Target, a DUF1573 domain-containing protein from Bacteroidota: MKYIFTAAAIALSTTFAFGQDANSPQITFNQETIDYGVIKKASNGEREFIFKNTGKEPLIITNCVGSCGCTVPIWPKTPIAPGEKASIKVKYDTQRIGNFQKTVTVTSNAAAPTKVLTIKGNVEDVPAQPTTPVNTAGASKVSK

Starting antibody Fv: VH: QITLKESGPTLVKPTQTLTLTCTVSGFSLTSYEVHWIRQPPGKALEWLGVIFANDSTNYNAAFMSRLTITKDNSKNQVVLTMNNMDPVDTATYYCARENDIPTGLAYWGQGTLVTVSS VL: DIQMTQSPSSLSASVGDRVTITCKASQDVAKYVAWYQQKPGKAPKLLIYDSSKRATGVPDRFSGSGYGTDFTFTISSLQPEDIATYFCQQDKKDPWTFGQGTKLEIK

The two are predicted to dock like this:
Amino acid sequence: MKYIFTAAAIALSTTFAFGQDANSPQITFNQETIDYGVIKKASNGEREFIFKNTGKEPLIITNCVGSCGCTVPIWPKTPIAPGEKASIKVKYDTQRIGNFQKTVTVTSNAAAPTKVLTIKGNVEDVPAQPTTPVNTAGASKVSK
Amino acid sequence: QITLKESGPTLVKPTQTLTLTCTVSGFSLTSYEVHWIRQPPGKALEWLGVIFANDSTNYNAAFMSRLTITKDNSKNQVVLTMNNMDPVDTATYYCARENDIPTGLAYWGQGTLVTVSS
Amino acid sequence: DIQMTQSPSSLSASVGDRVTITCKASQDVAKYVAWYQQKPGKAPKLLIYDSSKRATGVPDRFSGSGYGTDFTFTISSLQPEDIATYFCQQDKKDPWTFGQGTKLEIK
């Protein structure tokens, strides 16, 4: 067994052991999927993924990447304290008509360093109806 | 239907340890955090702490030296343990849960009054 | 710790009146303020979350607003069943903290 393989496993273990498991940062989202529902063209495409640092060490988000240029994330650039809420804002380009399902990949120093968030919905070019989704923090998720 | 219910002693002597159990129904403790809050008679609510789905905890610093929150996911029970009780700790104790999206405490137990006196 | 200072501490109003209660956070809490109604001997009931969103089943006479440090809770037309104590709470950062309450009575 080569030490390179063992060293790679140890390096992954030491990265995972940042602040130890009991003391590592943890990123916990209230929901990992937001459904815009049926919305009209050019409506407000911004939604928030609310999360909390449920660990005992400062949480640092190092990057967020949308699956297309139509999906633009904005995230906190400063550390999030233990027990603190914050959000990742995601703007979908609602000029694009049709059904969509896009992702945002969130990278952090948390024990689970990669999280994938999903946005989905349907953009229609239909006037005169309120087509914005009824999306309150509690209304879109019944089971958890 | 989501419910939470506190149970345990209603009278505790000074210096004794309080143990309260929150029994939950309608959701899994592996998916949702549970909070403990107390309210002294006629006074404001005081947040005591939380146990998260992954078993980690966070405590109010004012109580953390004598407070422990644990749980048993298979029994649907969250347990509050508070050492060295004092008459000022007389309060109604609640367990509570946020909605599916963290939006304030949407689900509360009925509460249990714990009196600390000789 | 973030202190929540509520005003007034008590309030007396007539049925049909517009009632306003304010809450000031000692630090920026963004939108993360909730409002609760509590009747004697009962657990608090969530009315408003995220500063301005009504919880499920809450009548539309209850509303909230604010961002950052200054928050307002309003009952647009007071009803007899609204006799209660009302609390604000921040859930931005642990430990969660509550206002001292506003006791609302009807003349």

The site spans target strands bearing Glu48, Ile50, Lys52 and Gly83 through Lys85, plus loops around Asn30 and Thr54. Binder residues are marked HC (heavy chain) or LC (light chain), unmarked residues belong to the target, and numbering is sequential along each chain.

At the start, HC Glu98 and LC Asp91 form salt bridges with Lys85, HC Glu33 with Lys52, LC Lys31 with Glu48, and LC Lys92 with Glu84. All structures and binding effects here come from computation, not experiment. Each step is compared with the working design, the best one so far.

## Step 1

What happens on changing LC Asp91 to Tyr and LC Asp94 to Glu, both in CDR-L3?

Result: A large predicted loss. LC Asp91 had paired with Lys85, and LC Asp94 had lain against Gly83, bonding backbone to backbone. The variant cannot be placed reliably, so its contacts are unknown, and neither replacement can be blamed alone.

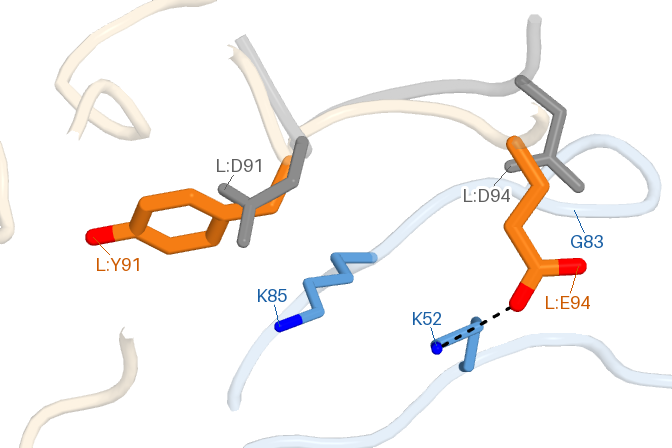
LC Asp91 to Tyr and LC Asp94 to Glu, with old side chains gray, new ones orange, and target Lys52, Gly83 and Lys85 blue. Each close-up shows one of several predicted models, with close polar atoms joined by dashes; the text follows the consensus of the predictions, so the two can differ.

## Step 2

How does the design respond to HC Phe52 to Tyr in CDR-H2 and HC Pro102 to Gly in CDR-H3?

Result: The modelled interaction gets much stronger, and both replacements enter the working design. The binder shifts, with the new ring still resting on Lys52 and Thr54. HC Pro102 had packed against Asn30 and made a backbone hydrogen bond to Lys85; the glycine bonds to Asn30 instead. A more flexible loop or the added hydroxyl may allow a better fit.

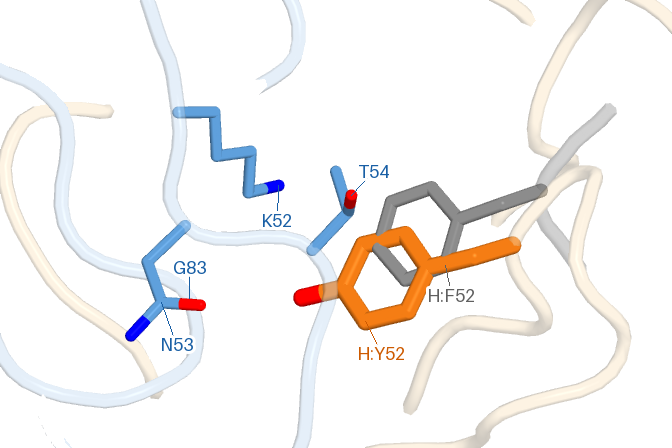
HC Phe52 to Tyr, beside target Lys52 and Thr54.

## Step 3

What follows from HC Tyr52 to Phe together with HC Asn58 to Val in CDR-H2?

Result: The predicted effect is negative. The ring adds contact with Thr28, and valine meets Thr54 where asparagine had grazed Pro82 and Gly83. The binder moves, gaining contacts at Asn30 and Gln31 but losing the HC Glu33 bridge to Lys52 and LC Tyr32 packing against Ile50. Those losses may outweigh the gains.

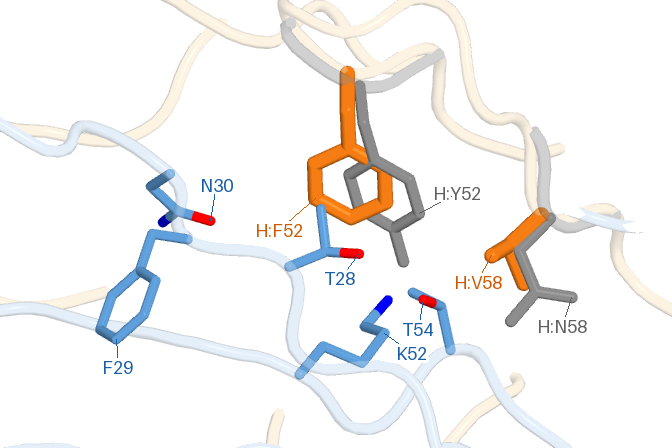
HC Tyr52 to Phe and HC Asn58 to Val near target Thr28, Lys52 and Thr54, with the old binder overlaid on the new pose.

## Step 4

What does HC Ser56 to Asn do in CDR-H2?

Result: A predicted gain, and the replacement is kept. Serine only brushed Thr54 and Lys56. The longer amide hydrogen-bonds to the Thr54 backbone, and HC Asn54 also gains a bond to Thr54, probably securing this loop.

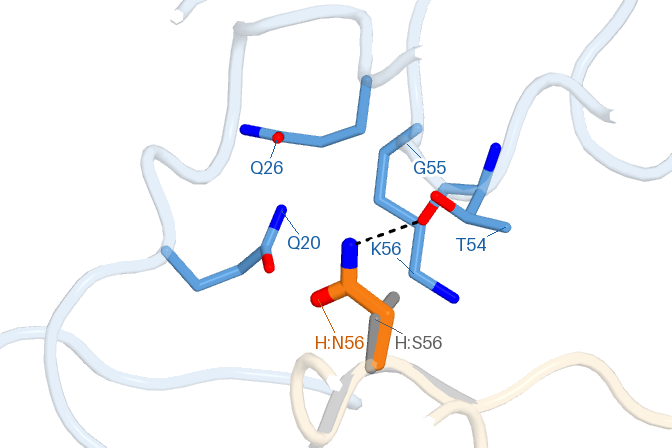
HC Ser56 to Asn near target Thr54 and Lys56, with the old binder overlaid on the new pose.

## Step 5

Next door, how does HC Thr57 to Gln fare?

Result: Predicted binding is about the same, so threonine stays. Its backbone hydrogen bond to Lys56 disappears and glutamine finds no lasting partner, suggesting that this bond contributes little.

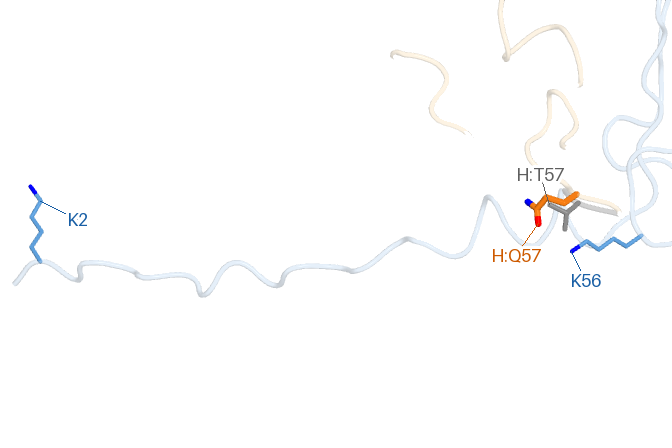
HC Thr57 to Gln, with target Lys2 and Lys56.

## Step 6

What comes of reversing a CDR-H3 charge with HC Asp100 to Lys?

Result: The predicted effect is neutral, and the working design stands. Lysine packs against Asn30, which aspartate hardly reached, and HC Ile101 gains contacts. Meanwhile LC Asp50 takes over from HC Glu98 in bridging Lys85, and HC Thr103 leaves Ile50. These exchanges appear to cancel.

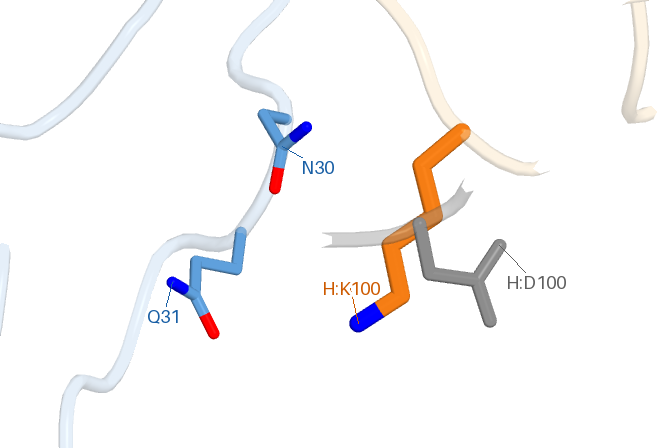
HC Asp100 to Lys, beside target Asn30 and Gln31.

## Step 7

What about HC Thr103 to Asn in CDR-H3, paired with LC Lys93 to Ile in CDR-L3?

Result: The modelled interaction holds level, and neither is kept. HC position 103 trades packing against Ile50 for a hydrogen bond to Lys85, perhaps an even exchange. Isoleucine leans on Glu84 as the lysine did.

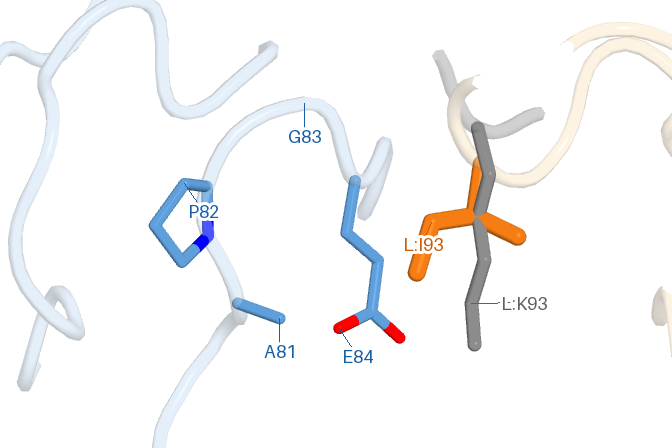
LC Lys93 to Ile, near target Gly83 and Glu84.

## Step 8

Does lengthening an amide, HC Asn56 to Gln, matter?

Result: It is predicted to destabilize the complex. The bond to the Thr54 backbone is lost, and glutamine merely skims that residue and others nearby. One extra methylene probably carries the amide past its partner.

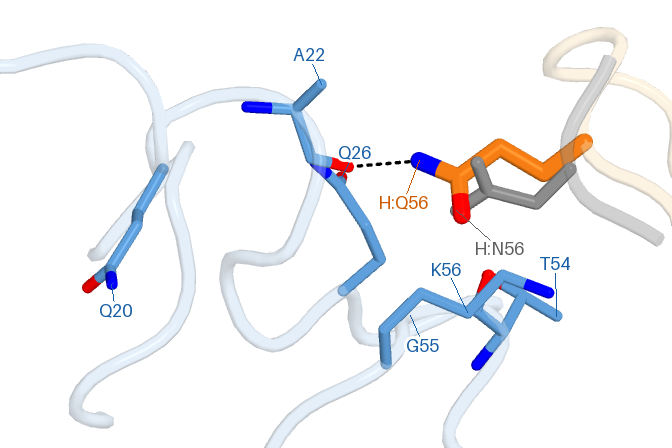
HC Asn56 to Gln, among target Ala22, Gln26, Thr54 and Lys56.

## Step 9

How do HC Tyr59 to Leu in CDR-H2 and HC Gly102 to Pro work together?

Result: The modelled interaction gets weaker. Neither residue at HC position 59 holds onto the target, and here glycine and proline alike only graze Asn30 and Ile50. Contacts do not explain the loss, though proline may restrict the loop.

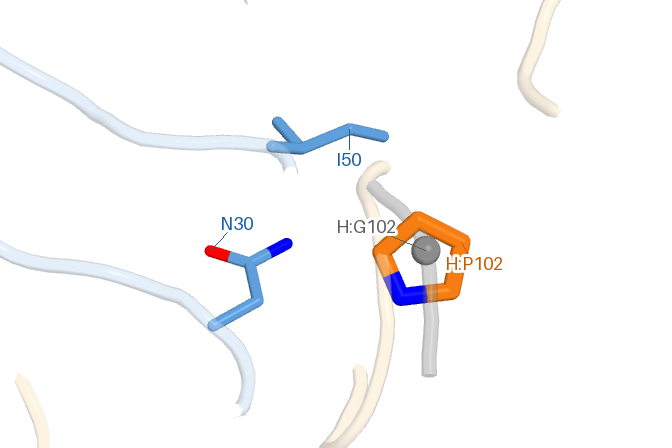
HC Gly102 to Pro, near target Asn30 and Ile50.

## Step 10

What is the effect of HC Tyr59 to Asp alone?

Result: No clear predicted change, so tyrosine remains. Neither side chain engages the target steadily, which may be why such different chemistry is tolerated.

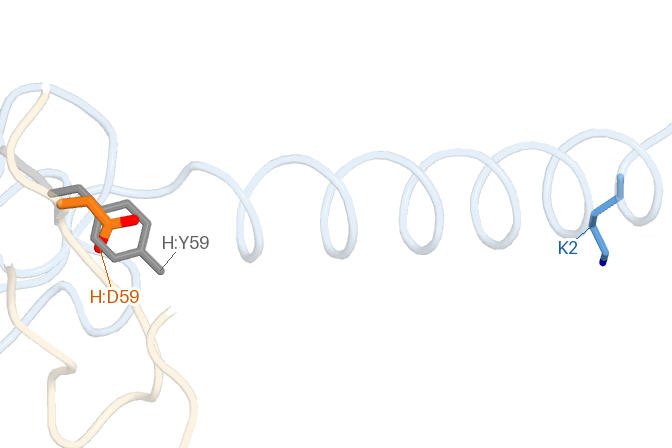
HC Tyr59 to Asp, with target Lys2.

## Step 11

Where does HC Asp100 to His lead?

Result: Predicted binding scarcely moves, and aspartate stays. Both residues sit at the fringe of Asn30. As in step 6, HC Ile101 gains packing, LC Asp50 replaces HC Glu98 at Lys85, and HC Thr103 loses Ile50. Charge at HC position 100 seems unimportant.

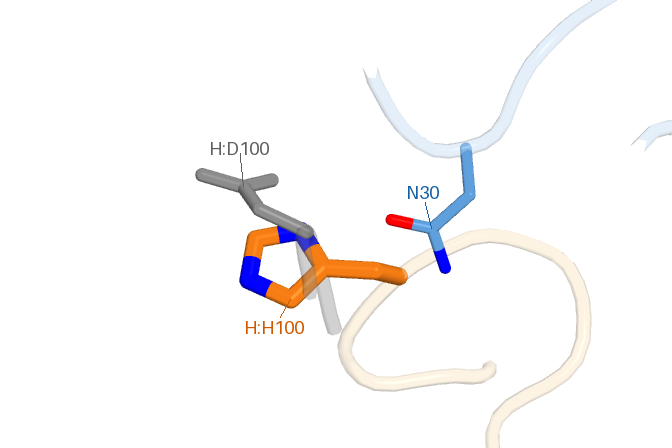
HC Asp100 to His, beside target Asn30.

## Step 12

One place along CDR-H3, what does HC Ile101 to His bring?

Result: A predicted loss. Isoleucine lightly touched Asn30 and Gln31, while histidine brushes only Asn30. So small a difference leaves the outcome unexplained.

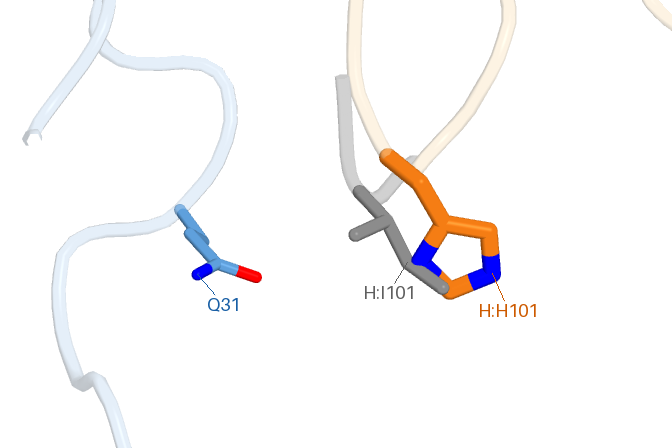
HC Ile101 to His, beside target Gln31.

## Step 13

What happens with HC Glu33 to Arg in CDR-H1 and HC Asp55 to Arg in CDR-H2?

Result: The pair is predicted to destabilize the complex severely. HC Arg33 puts a positive charge beside Lys52 in place of a salt bridge, while HC position 55 has no steady contact either way. HC Ile101 gains a backbone bond to Asn30, but HC Asn54, HC Glu98 and HC Thr103 all lose contacts. Repulsion is a plausible cause, although neither replacement is tested alone.

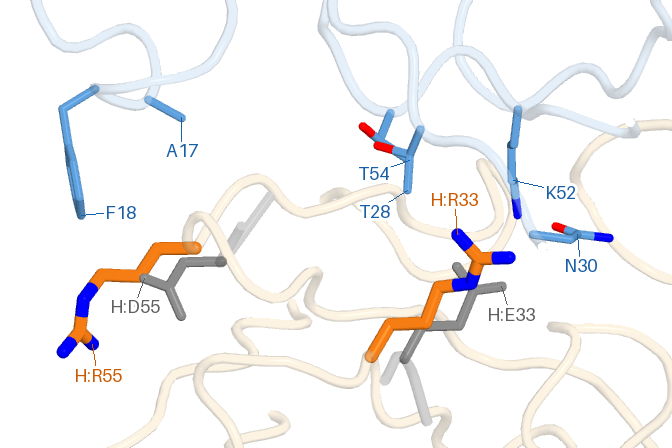
HC Glu33 to Arg and HC Asp55 to Arg, with target Asn30, Lys52 and Thr54.

## Step 14

How does the light chain take LC Asp91 to Arg?

Result: The predicted effect is strongly negative. Arginine makes a backbone hydrogen bond to Lys85, but the salt bridge gives way to neighbouring positive charges. HC Thr103 also loses Ile50. Repulsion likely outweighs the packing that HC Ile101 gains.

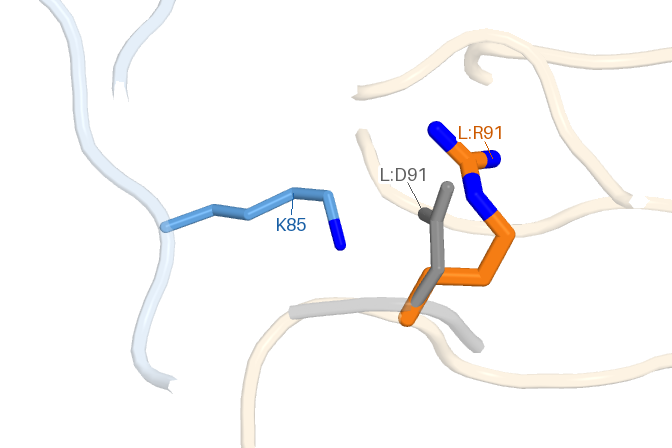
LC Asp91 to Arg, beside target Lys85.

## Step 15

What does a more hydrophobic side chain do in HC Thr103 to Ile?

Result: The modelled interaction weakens. Threonine sat against Ile50, whereas isoleucine only glances off Asn30 and Lys85. It forms no compensating hydrogen bond as asparagine did in step 7, which may explain the difference.

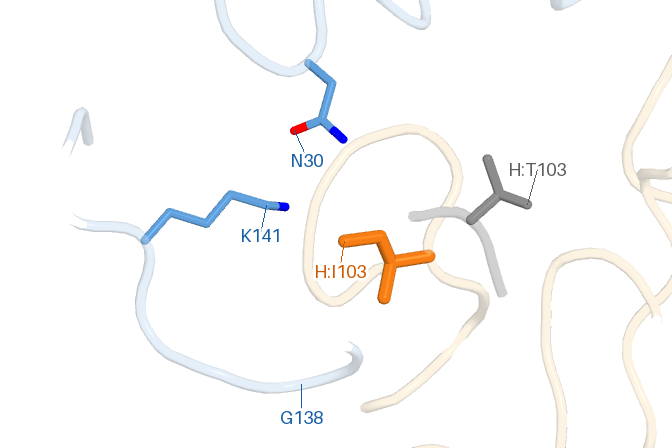
HC Thr103 to Ile near target Asn30, Gly138 and Lys141, with the old binder overlaid on the new pose.

## Step 16

How does an aromatic exchange in CDR-L3, LC Trp96 to Tyr, turn out?

Result: It is predicted to stabilize the complex and joins the working design. Tryptophan made little contact with Lys52 and Lys85, while tyrosine hydrogen-bonds to both. Its hydroxyl can accept bonds from lysine, which the indole nitrogen cannot, and that likely helps. LC Asp91 also gains a backbone bond to Lys85.

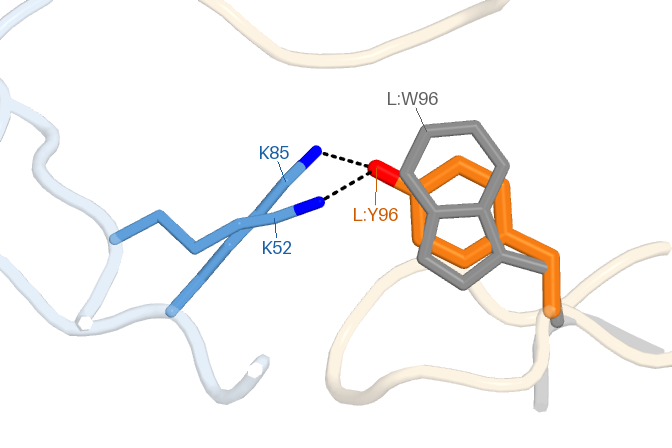
LC Trp96 to Tyr, with target Lys52 and Lys85.

## Step 17

What does LC Asp91 to Tyr do on its own?

Result: The predicted effect is roughly neutral, and aspartate is retained. The salt bridge and backbone bond to Lys85 give way to packing against that lysine, which may compensate. This casts suspicion on the LC Asp94 replacement in step 1, although the working design has changed since then.

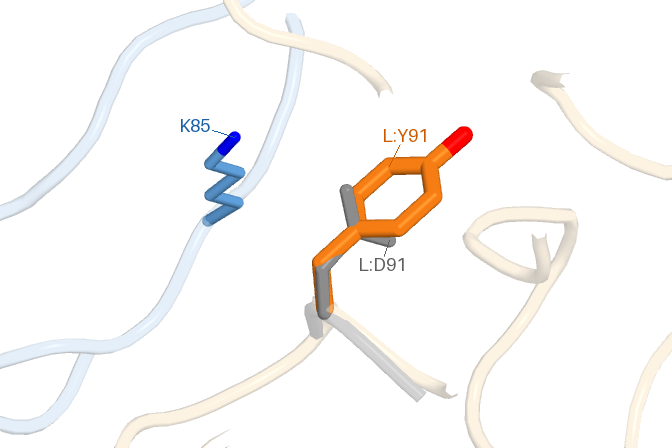
LC Asp91 to Tyr, beside target Lys85.

## The design and its interface

Best design overall: VH: QITLKESGPTLVKPTQTLTLTCTVSGFSLTSYEVHWIRQPPGKALEWLGVIYANDNTNYNAAFMSRLTITKDNSKNQVVLTMNNMDPVDTATYYCARENDIGTGLAYWGQGTLVTVSS VL: DIQMTQSPSSLSASVGDRVTITCKASQDVAKYVAWYQQKPGKAPKLLIYDSSKRATGVPDRFSGSGYGTDFTFTISSLQPEDIATYFCQQDKKDPYTFGQGTKLEIK

It carries HC Phe52 to Tyr, HC Ser56 to Asn, HC Pro102 to Gly and LC Trp96 to Tyr. Together they give a large predicted gain over the start, with a confidently modelled interface.

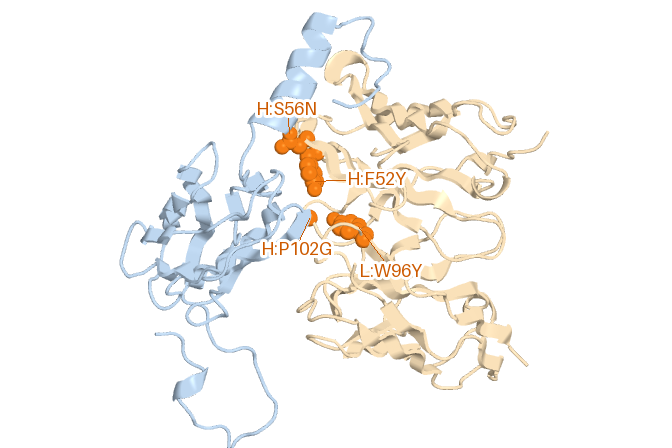
The final complex, with the target pale blue, the binder pale orange, and side chains that differ from the start as orange spheres.

The predictions favor a binder that surrounds Lys52 and Lys85 with acids and tyrosines. HC Glu33 and LC Asp94 pair with Lys52, HC Glu98 and LC Asp91 pair with Lys85, and LC Tyr96 bonds to both. HC Tyr52 and LC Tyr32 add aromatic packing, and tyrosine is also tolerated at LC position 91. Positive charge belongs at LC Lys31 and LC Lys92, facing Glu48 and Glu84.

Around this core, the models favor backbone pairing of CDR-L3 with Gly83 and Lys85, asparagines at HC positions 54 and 56 to reach Thr54, and HC Thr103 against Ile50. They prefer designs with HC Gly102, whose contacts vary between models and whose backbone bonds to Lys85 in the final one. HC positions 57, 59 and 100 tolerate the single replacements tried.

The predictions argue against a longer amide at HC position 56, histidine at HC position 101 and isoleucine at HC position 103, and more strongly against designs that point an arginine at Lys52 or Lys85.